# Mutating a minibinder against an Amnimonas aquatica protein

The target is the HTH-type transcriptional regulator MT1864/Rv1816-like C-terminal domain-containing protein from Amnimonas aquatica.

Target sequence: MDRAYTAPVSPVEQLQAAAAEYLKFYLDYPDYFRLLAFPPEQARNAASVEMNAQIARRVDEQNERMVNALRTGMDAGLIRPADPRELATALWASWNGMISLGWRNDSLRRDPESLRKLIELATGVISAGLLLPETRAR

Starting binder sequence: SEQREILARLLKKDGLSPPFSGDEPVDEAIRALLEALAAADGGPPDDDEVRAAAEDLSKKLDGLRSMSENLPLQIFLIFVRVELEETR

Structures and outcomes are computed, not measured: each effect comes from comparing how a model rates the predicted interfaces.

## 1. What does serine in place of the binder's Pro72 do?

The variant performs about as well in silico as the start, which remains the running best. In helix 5, proline touches the target's Phe25, Tyr29 and Tyr32; serine keeps only the tyrosines. Nearby, binder Ser68 switches its hydrogen bonding from target Glu21 to Asp28. The proline ring seems dispensable.

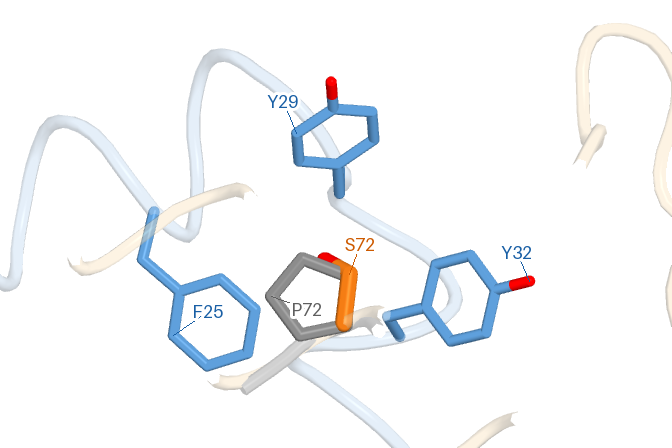
Serine (orange) in place of binder Pro72 (gray), with target Phe25, Tyr29 and Tyr32 (blue). The close-ups each come from a single predicted structure, whose polar contacts are dashed; only those that persist from model to model count as bonds in the text.

## 2. How does arginine in place of the binder's Leu16 fare?

It is expected to hurt. Leucine, in helix 2, rests against target Asp31 and Tyr32, whereas arginine only grazes Tyr29 and forms no salt bridge with Asp31. Binder Leu10 reaches target Tyr32, but binder Ser17 loses its backbone hydrogen bond to that residue.

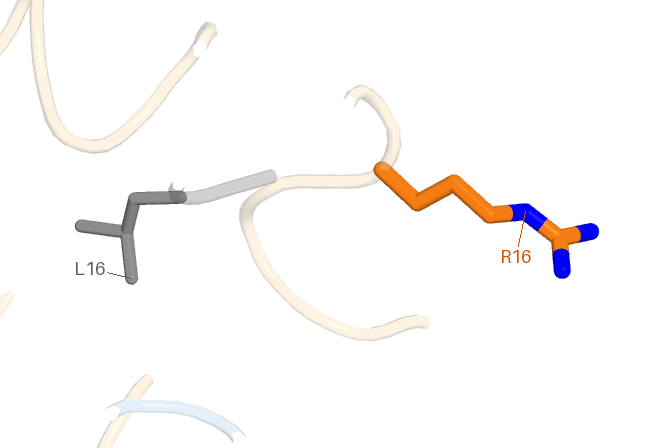
Arginine in place of binder Leu16, with the old binder laid onto the new pose.

## 3. What about isoleucine in place of the binder's Gln3?

Predicted binding is essentially unchanged. Neither side chain makes lasting contact with the target from this helix 1 position, so the added hydrophobic surface has no partner.

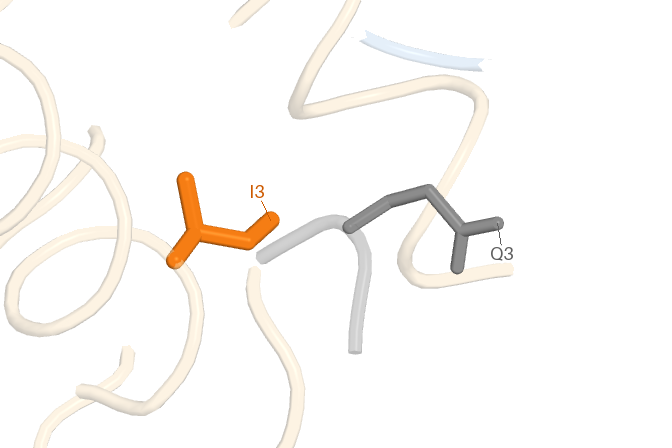
Isoleucine in place of binder Gln3, with the old binder laid onto the new pose.

## 4. What happens with aspartate in place of the binder's Leu16?

This variant underperforms the running best in silico. Leucine's packing and the hydrogen bond from binder Ser17 vanish again, and a new salt bridge between binder Arg9 and target Asp31 does not compensate. Since both charges hurt, lost nonpolar packing is the likelier cause.

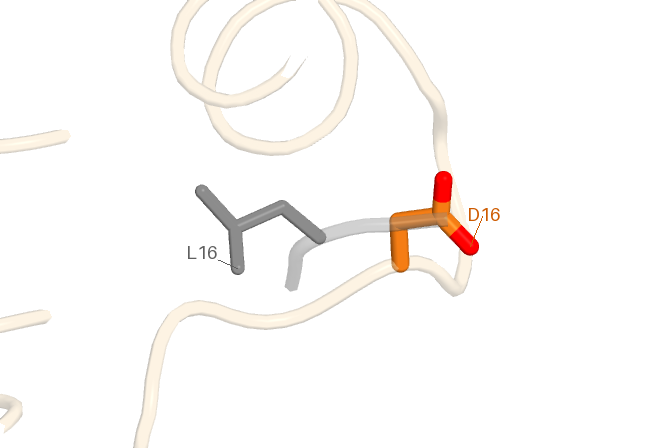
Aspartate in place of binder Leu16, with the old binder laid onto the new pose.

## 5. How does leucine in place of the binder's Phe76 compare?

The variant is expected to be a weaker binder. Phenylalanine, in helix 5, lies against target Tyr32, which leucine hardly reaches. The binder shifts, gaining contacts through helix 1 while its Leu16 and Ser17 let go of Tyr32. The broad aromatic ring probably helps seat this region.

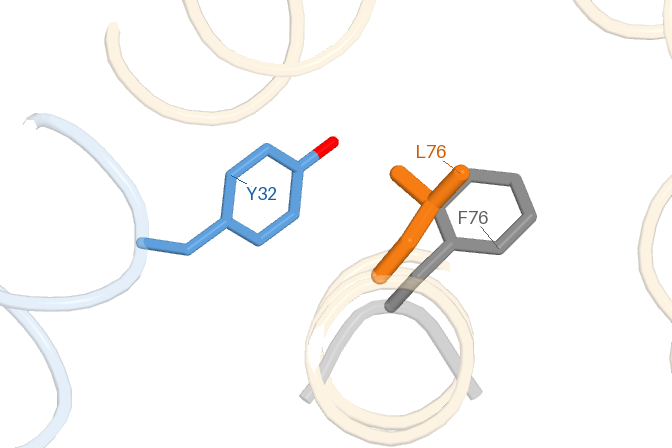
Leucine in place of binder Phe76, beside target Tyr32.

## 6. What follows from asparagine in place of the binder's Glu2, lysine in place of Pro18, alanine in place of Ile75 and methionine in place of Arg81?

By the model, this variant is far less likely to bind, and it cannot be placed reliably. Of the original residues, only Ile75 in helix 5 is well engaged, touching target Tyr32, Leu36 and Ile55. Alanine would plausibly leave a cavity there, though that mutation is not tested alone.

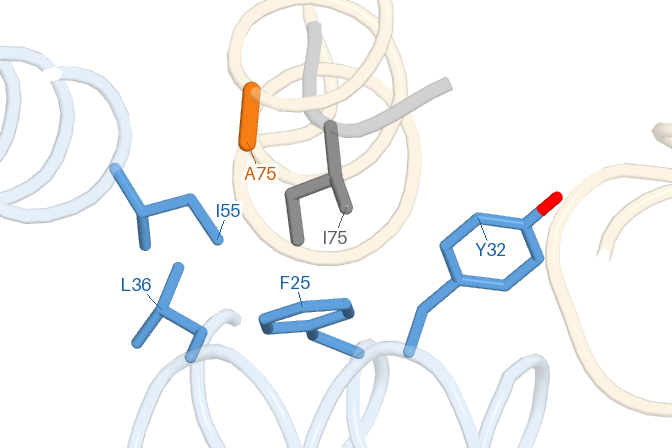
Alanine in place of binder Ile75, laid onto the earlier pose, with target Phe25, Tyr32, Leu36 and Ile55.

## 7. What does lysine in place of the binder's Met67 do?

It is expected to hurt badly, and the model settles on no convincing arrangement. Methionine, in helix 5, leans on target Tyr22. Lysine is similarly long but charged, and partly burying that charge may be costly.

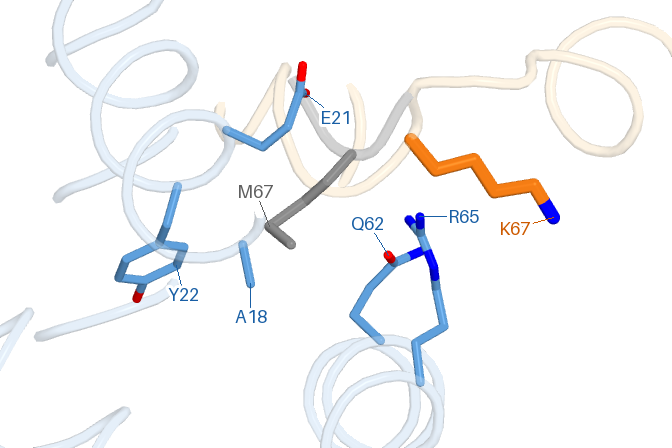
Lysine in place of binder Met67, laid onto the earlier pose, near target Glu21, Tyr22, Gln62 and Arg65.

## 8. How does valine in place of the binder's Phe79 fare?

The variant outperforms the start in silico and becomes the running best. Phenylalanine, in helix 5, contacts target Leu35 and Met51; valine keeps only Met51. The contacts do not explain the gain, though a smaller side chain might let the helix settle more comfortably.

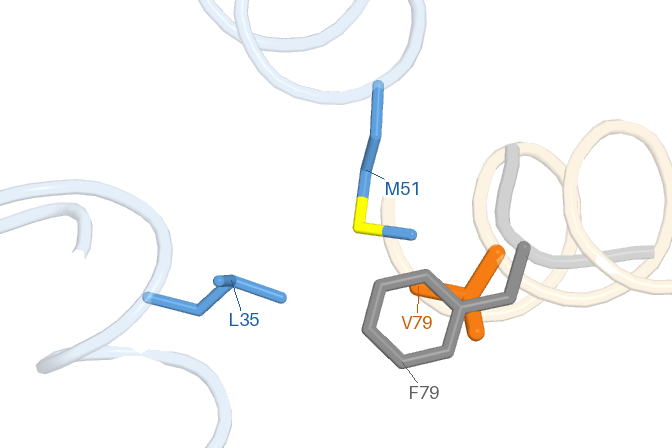
Valine in place of binder Phe79, with target Leu35 and Met51.

## 9. What comes of phenylalanine in place of the binder's Met67, alanine in place of Pro72, alanine in place of Val82 and serine in place of Thr87?

Together these helix 5 mutations are expected to help, and all are carried forward. Phe67 adds target Phe25 to methionine's current partners, Glu21, Tyr22 and Gln62. Ala72 retains only target Tyr29, Ala82 only target Met51, and position 87 stays off the interface.

Binder Ser68 trades hydrogen bonds with target Glu21 for one to the backbone of Phe25. Aromatic packing and reduced bulk may both contribute, but their effects cannot be separated.

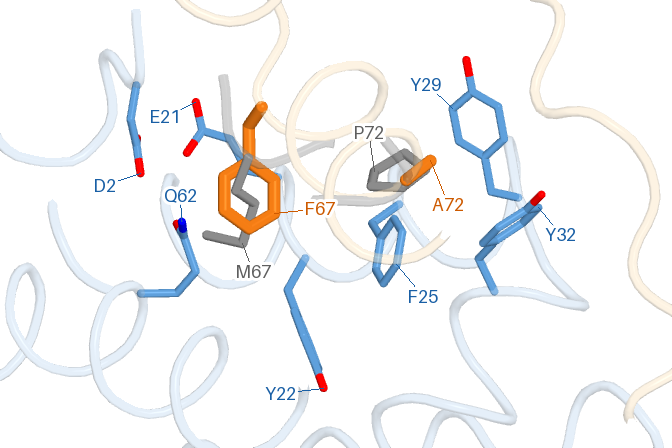
Phenylalanine in place of binder Met67 and alanine in place of Pro72, near target Glu21, Tyr22, Phe25, Tyr29, Tyr32 and Gln62.

## 10. What about asparagine in place of the binder's Gly15 and leucine in place of Glu69?

The variant is expected to be a stronger binder and becomes the running best. In helix 2, Asn15 packs against and hydrogen-bonds to target Asp31, which glycine only brushes. In helix 5, Leu69 offers target Tyr29 a nonpolar surface where glutamate makes scant contact. Either could account for the gain.

The binder also shifts: its Glu2 and Gln3 bond to target Ser48 and its Ile6 meets target Met51, while its Leu16 and Ser17 lose contacts.

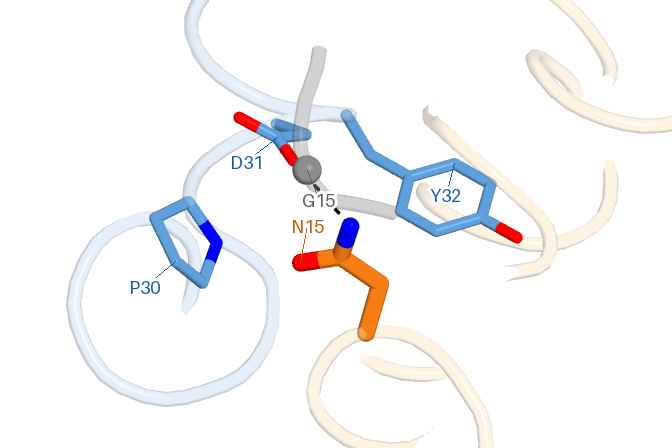
Asparagine in place of binder Gly15, with the old binder laid onto the new pose, near target Pro30, Asp31 and Tyr32.

## 11. What happens with leucine in place of the binder's Glu2, glycine in place of Phe67, asparagine in place of Ser68 and aspartate in place of Gln74?

The variant roughly ties the running best in silico and is set aside. Leu2 exchanges target Arg44 and Ser48 for Pro40, and Gly67 gives up target Glu21 and Gln62. Asn68 bonds to the target backbone at Glu21 instead of Phe25, while Asp74 turns a hydrogen bond with target Arg58 into a salt bridge. Gains and losses may cancel.

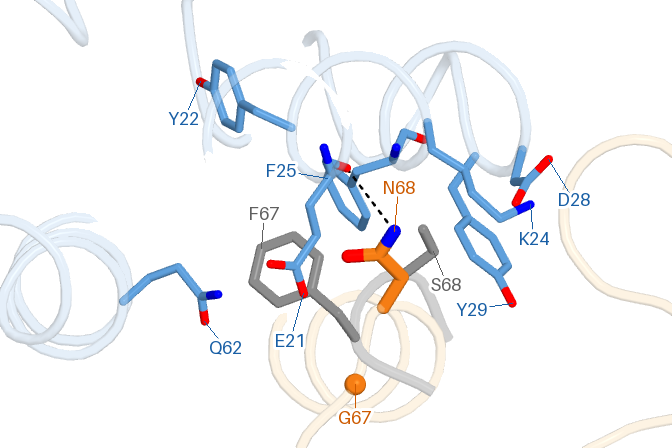
Asparagine in place of binder Ser68 and glycine in place of Phe67, near target Glu21, Phe25, Tyr29 and Gln62.

## 12. What follows from glycine in place of the binder's Arg9, tryptophan in place of Ser68, valine in place of Leu71 and valine in place of Ile78?

This variant underperforms in silico by a wide margin. Gly9 loses target Asp31, and bulky Trp68 gains packing but forfeits the hydrogen bond to target Phe25. Val71 loses target Phe25 and Arg58 and scarcely reaches Leu36; Val78 loses target Ile55. The binder shifts, shedding helix 1 contacts. Crowding at 68 and underfilling at 71 are plausible but unproven causes.

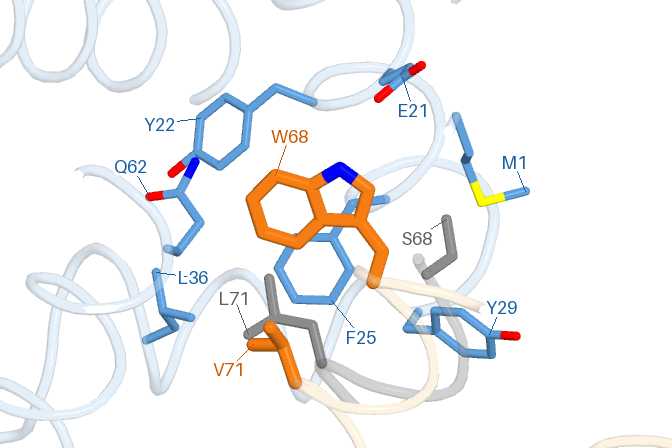
Tryptophan in place of binder Ser68 and valine in place of Leu71, near target Glu21, Tyr22, Phe25, Leu36 and Gln62.

## 13. How does histidine in place of the binder's Leu69 compare?

Binding becomes less likely, by the model. Both residues sit against target Tyr29, but the more polar histidine may suit that ring less well. Farther along helix 5, binder Glu86 loses a hydrogen bond to target Asn45.

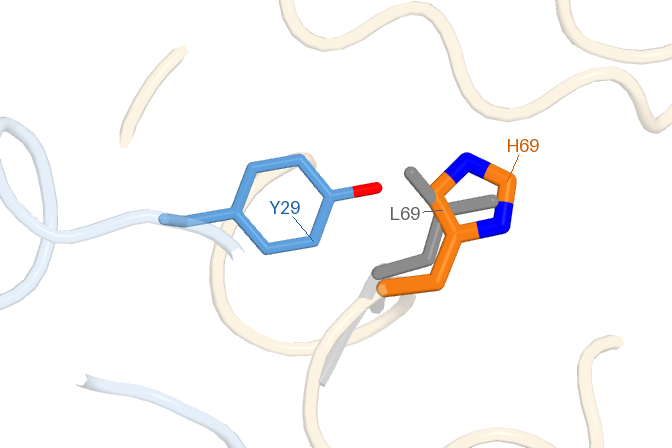
Histidine in place of binder Leu69, beside target Tyr29.

## 14. What does asparagine in place of the binder's Ile78 do?

A weaker binder is expected. From helix 5, isoleucine spans target Met51, Gln54 and Ile55, while asparagine keeps only Gln54. A polar amide appears poorly matched to the hydrophobic part of this patch.

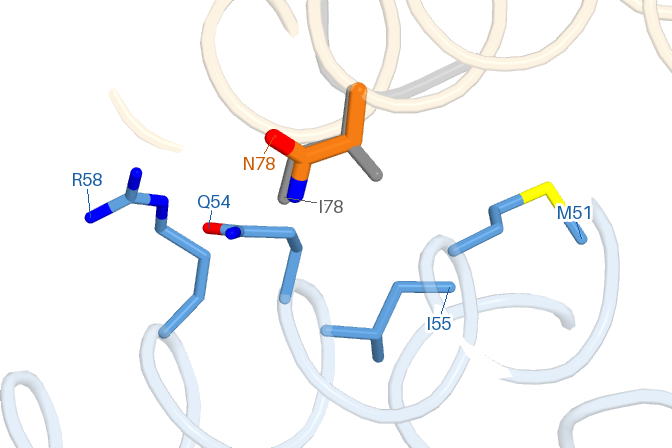
Asparagine in place of binder Ile78, with target Met51, Gln54, Ile55 and Arg58.

## 15. How does leucine in place of the binder's Glu2 fare alone?

It is expected neither to help nor to hurt, so Glu2 stays. This helix 1 glutamate touches target Arg44 and hydrogen-bonds to Ser48; leucine rests on target Pro40 instead. The polar and nonpolar contacts seem interchangeable.

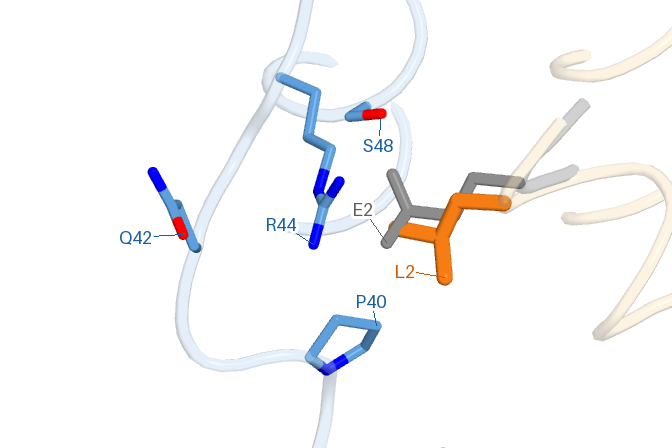
Leucine in place of binder Glu2, with target Pro40, Gln42, Arg44 and Ser48.

## 16. What comes of tryptophan in place of the binder's Ser68 and tyrosine in place of Ala72?

The model finds this variant far less likely to bind and gives no trustworthy placement. In the running best, Ser68 bonds to the backbone of target Phe25, and Ala72 nestles against target Tyr29 and Tyr32. Large rings a helical turn apart probably overcrowd this surface, though either mutation could dominate.

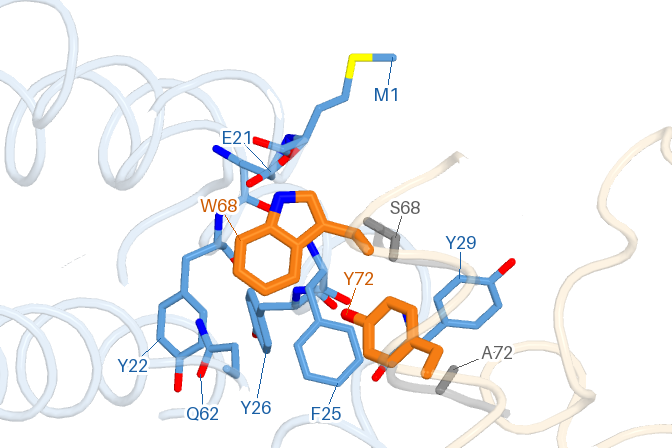
Tryptophan in place of binder Ser68 and tyrosine in place of Ala72, laid onto the earlier pose, near target Tyr22, Phe25, Tyr26 and Tyr29.

## 17. What about valine in place of the binder's Ile78 alone?

The variant is about level with the running best in silico and is not kept. Valine holds target Met51 and Gln54 and exchanges Ile55 for Arg58. That arginine loses binder Leu71 and lies near the like-charged binder Arg81. Compared with asparagine, the result suggests that hydrophobic character matters more here than exact size.

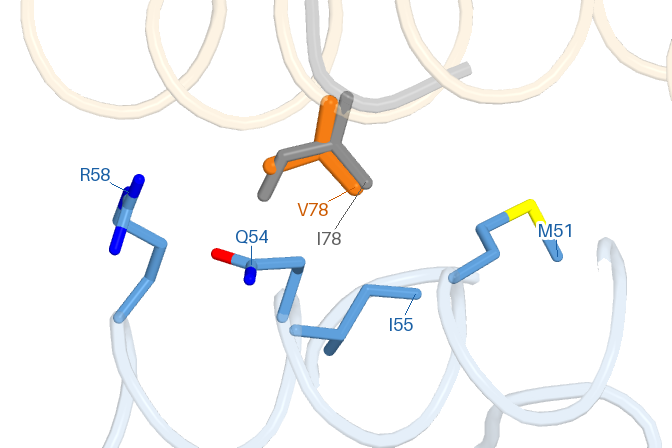
Valine in place of binder Ile78, with target Met51, Gln54, Ile55 and Arg58.

## 18. What happens with leucine in place of the binder's Pro19?

The mutation is expected to help and joins the running best. Proline, in helix 2, has no persistent target contact by now, whereas leucine meets target Tyr29 and Tyr32. Backbone hydrogen bonds form from binder Asn15 to target Tyr32 and from binder Pro18 to target Tyr29, although binder Arg9 and Leu10 lose contacts. Leucine may both cover the rings and free the backbone to adjust.

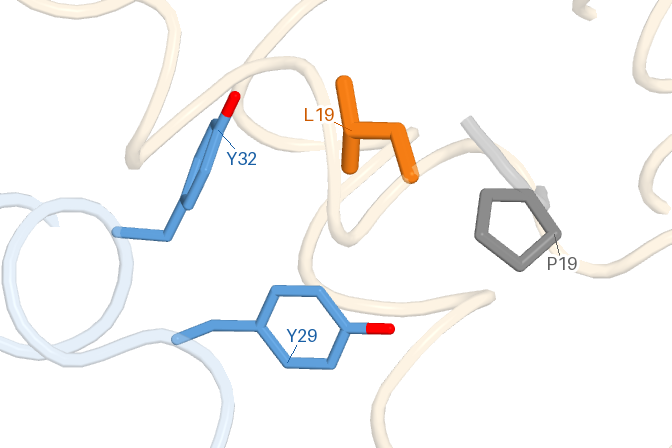
Leucine in place of binder Pro19, with the old binder laid onto the new pose, beside target Tyr29 and Tyr32.

## 19. How do proline in place of the binder's Gln3 and asparagine in place of Ser68 fare?

Binding is about as likely as before, by the model, and neither mutation is kept. Pro3 swaps a hydrogen bond to target Ser48 for contact with Ala47. Asn68 again bonds to the target backbone at Glu21 instead of Phe25, suggesting that a compact polar residue has alternative partners here.

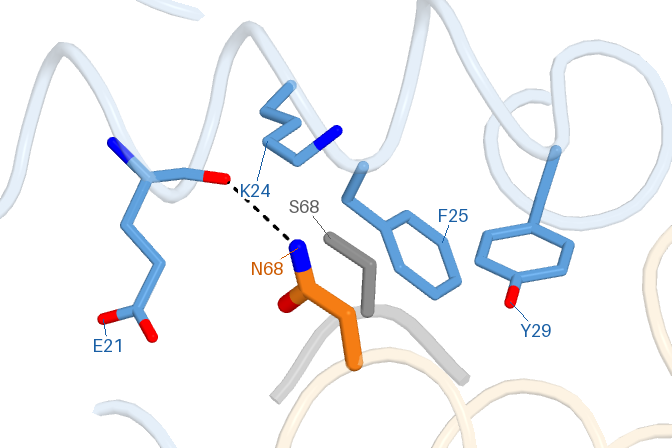
Asparagine in place of binder Ser68, with target Glu21, Lys24, Phe25 and Tyr29.

## The overall best and what the target favors

Variant 18 is the overall best, far outperforming the start in silico with a confidently predicted interface. Its mutations give the binder Asn15, Leu19, Phe67, Leu69, Ala72, Val79, Ala82 and Ser87.

Final binder sequence: SEQREILARLLKKDNLSPLFSGDEPVDEAIRALLEALAAADGGPPDDDEVRAAAEDLSKKLDGLRSFSLNLALQIFLIVVRAELEESR

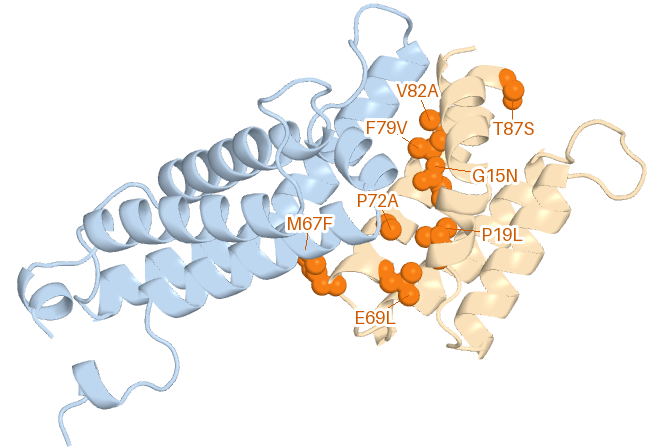
The final complex, with the target pale blue, the binder pale orange and side chains that differ from the start as orange spheres.

The predictions favor nonpolar cover for the target's Phe25, Tyr29, Tyr32, Leu35 and Leu36, supplied by binder Leu19, Leu69, Leu71, Ile75 and an aromatic Phe76. Against target Met51, they favor isoleucine or valine at binder position 78, with valine preferred to phenylalanine at neighboring 79. Modelled hydrogen bonds complete the interface, including binder Asn15 to target Asp31 and binder Gln74 to target Arg58.

On the binder, the predictions also favor a compact polar residue at 68 and a small one at 72. They disfavor lysine at 67, histidine at 69, leucine at 76, asparagine at 78 and, in the starting pose, charge at 16. Less certainly, because the evidence comes from combined mutations, they argue against large rings at 68 and 72 and against shortening Leu71 or Ile75.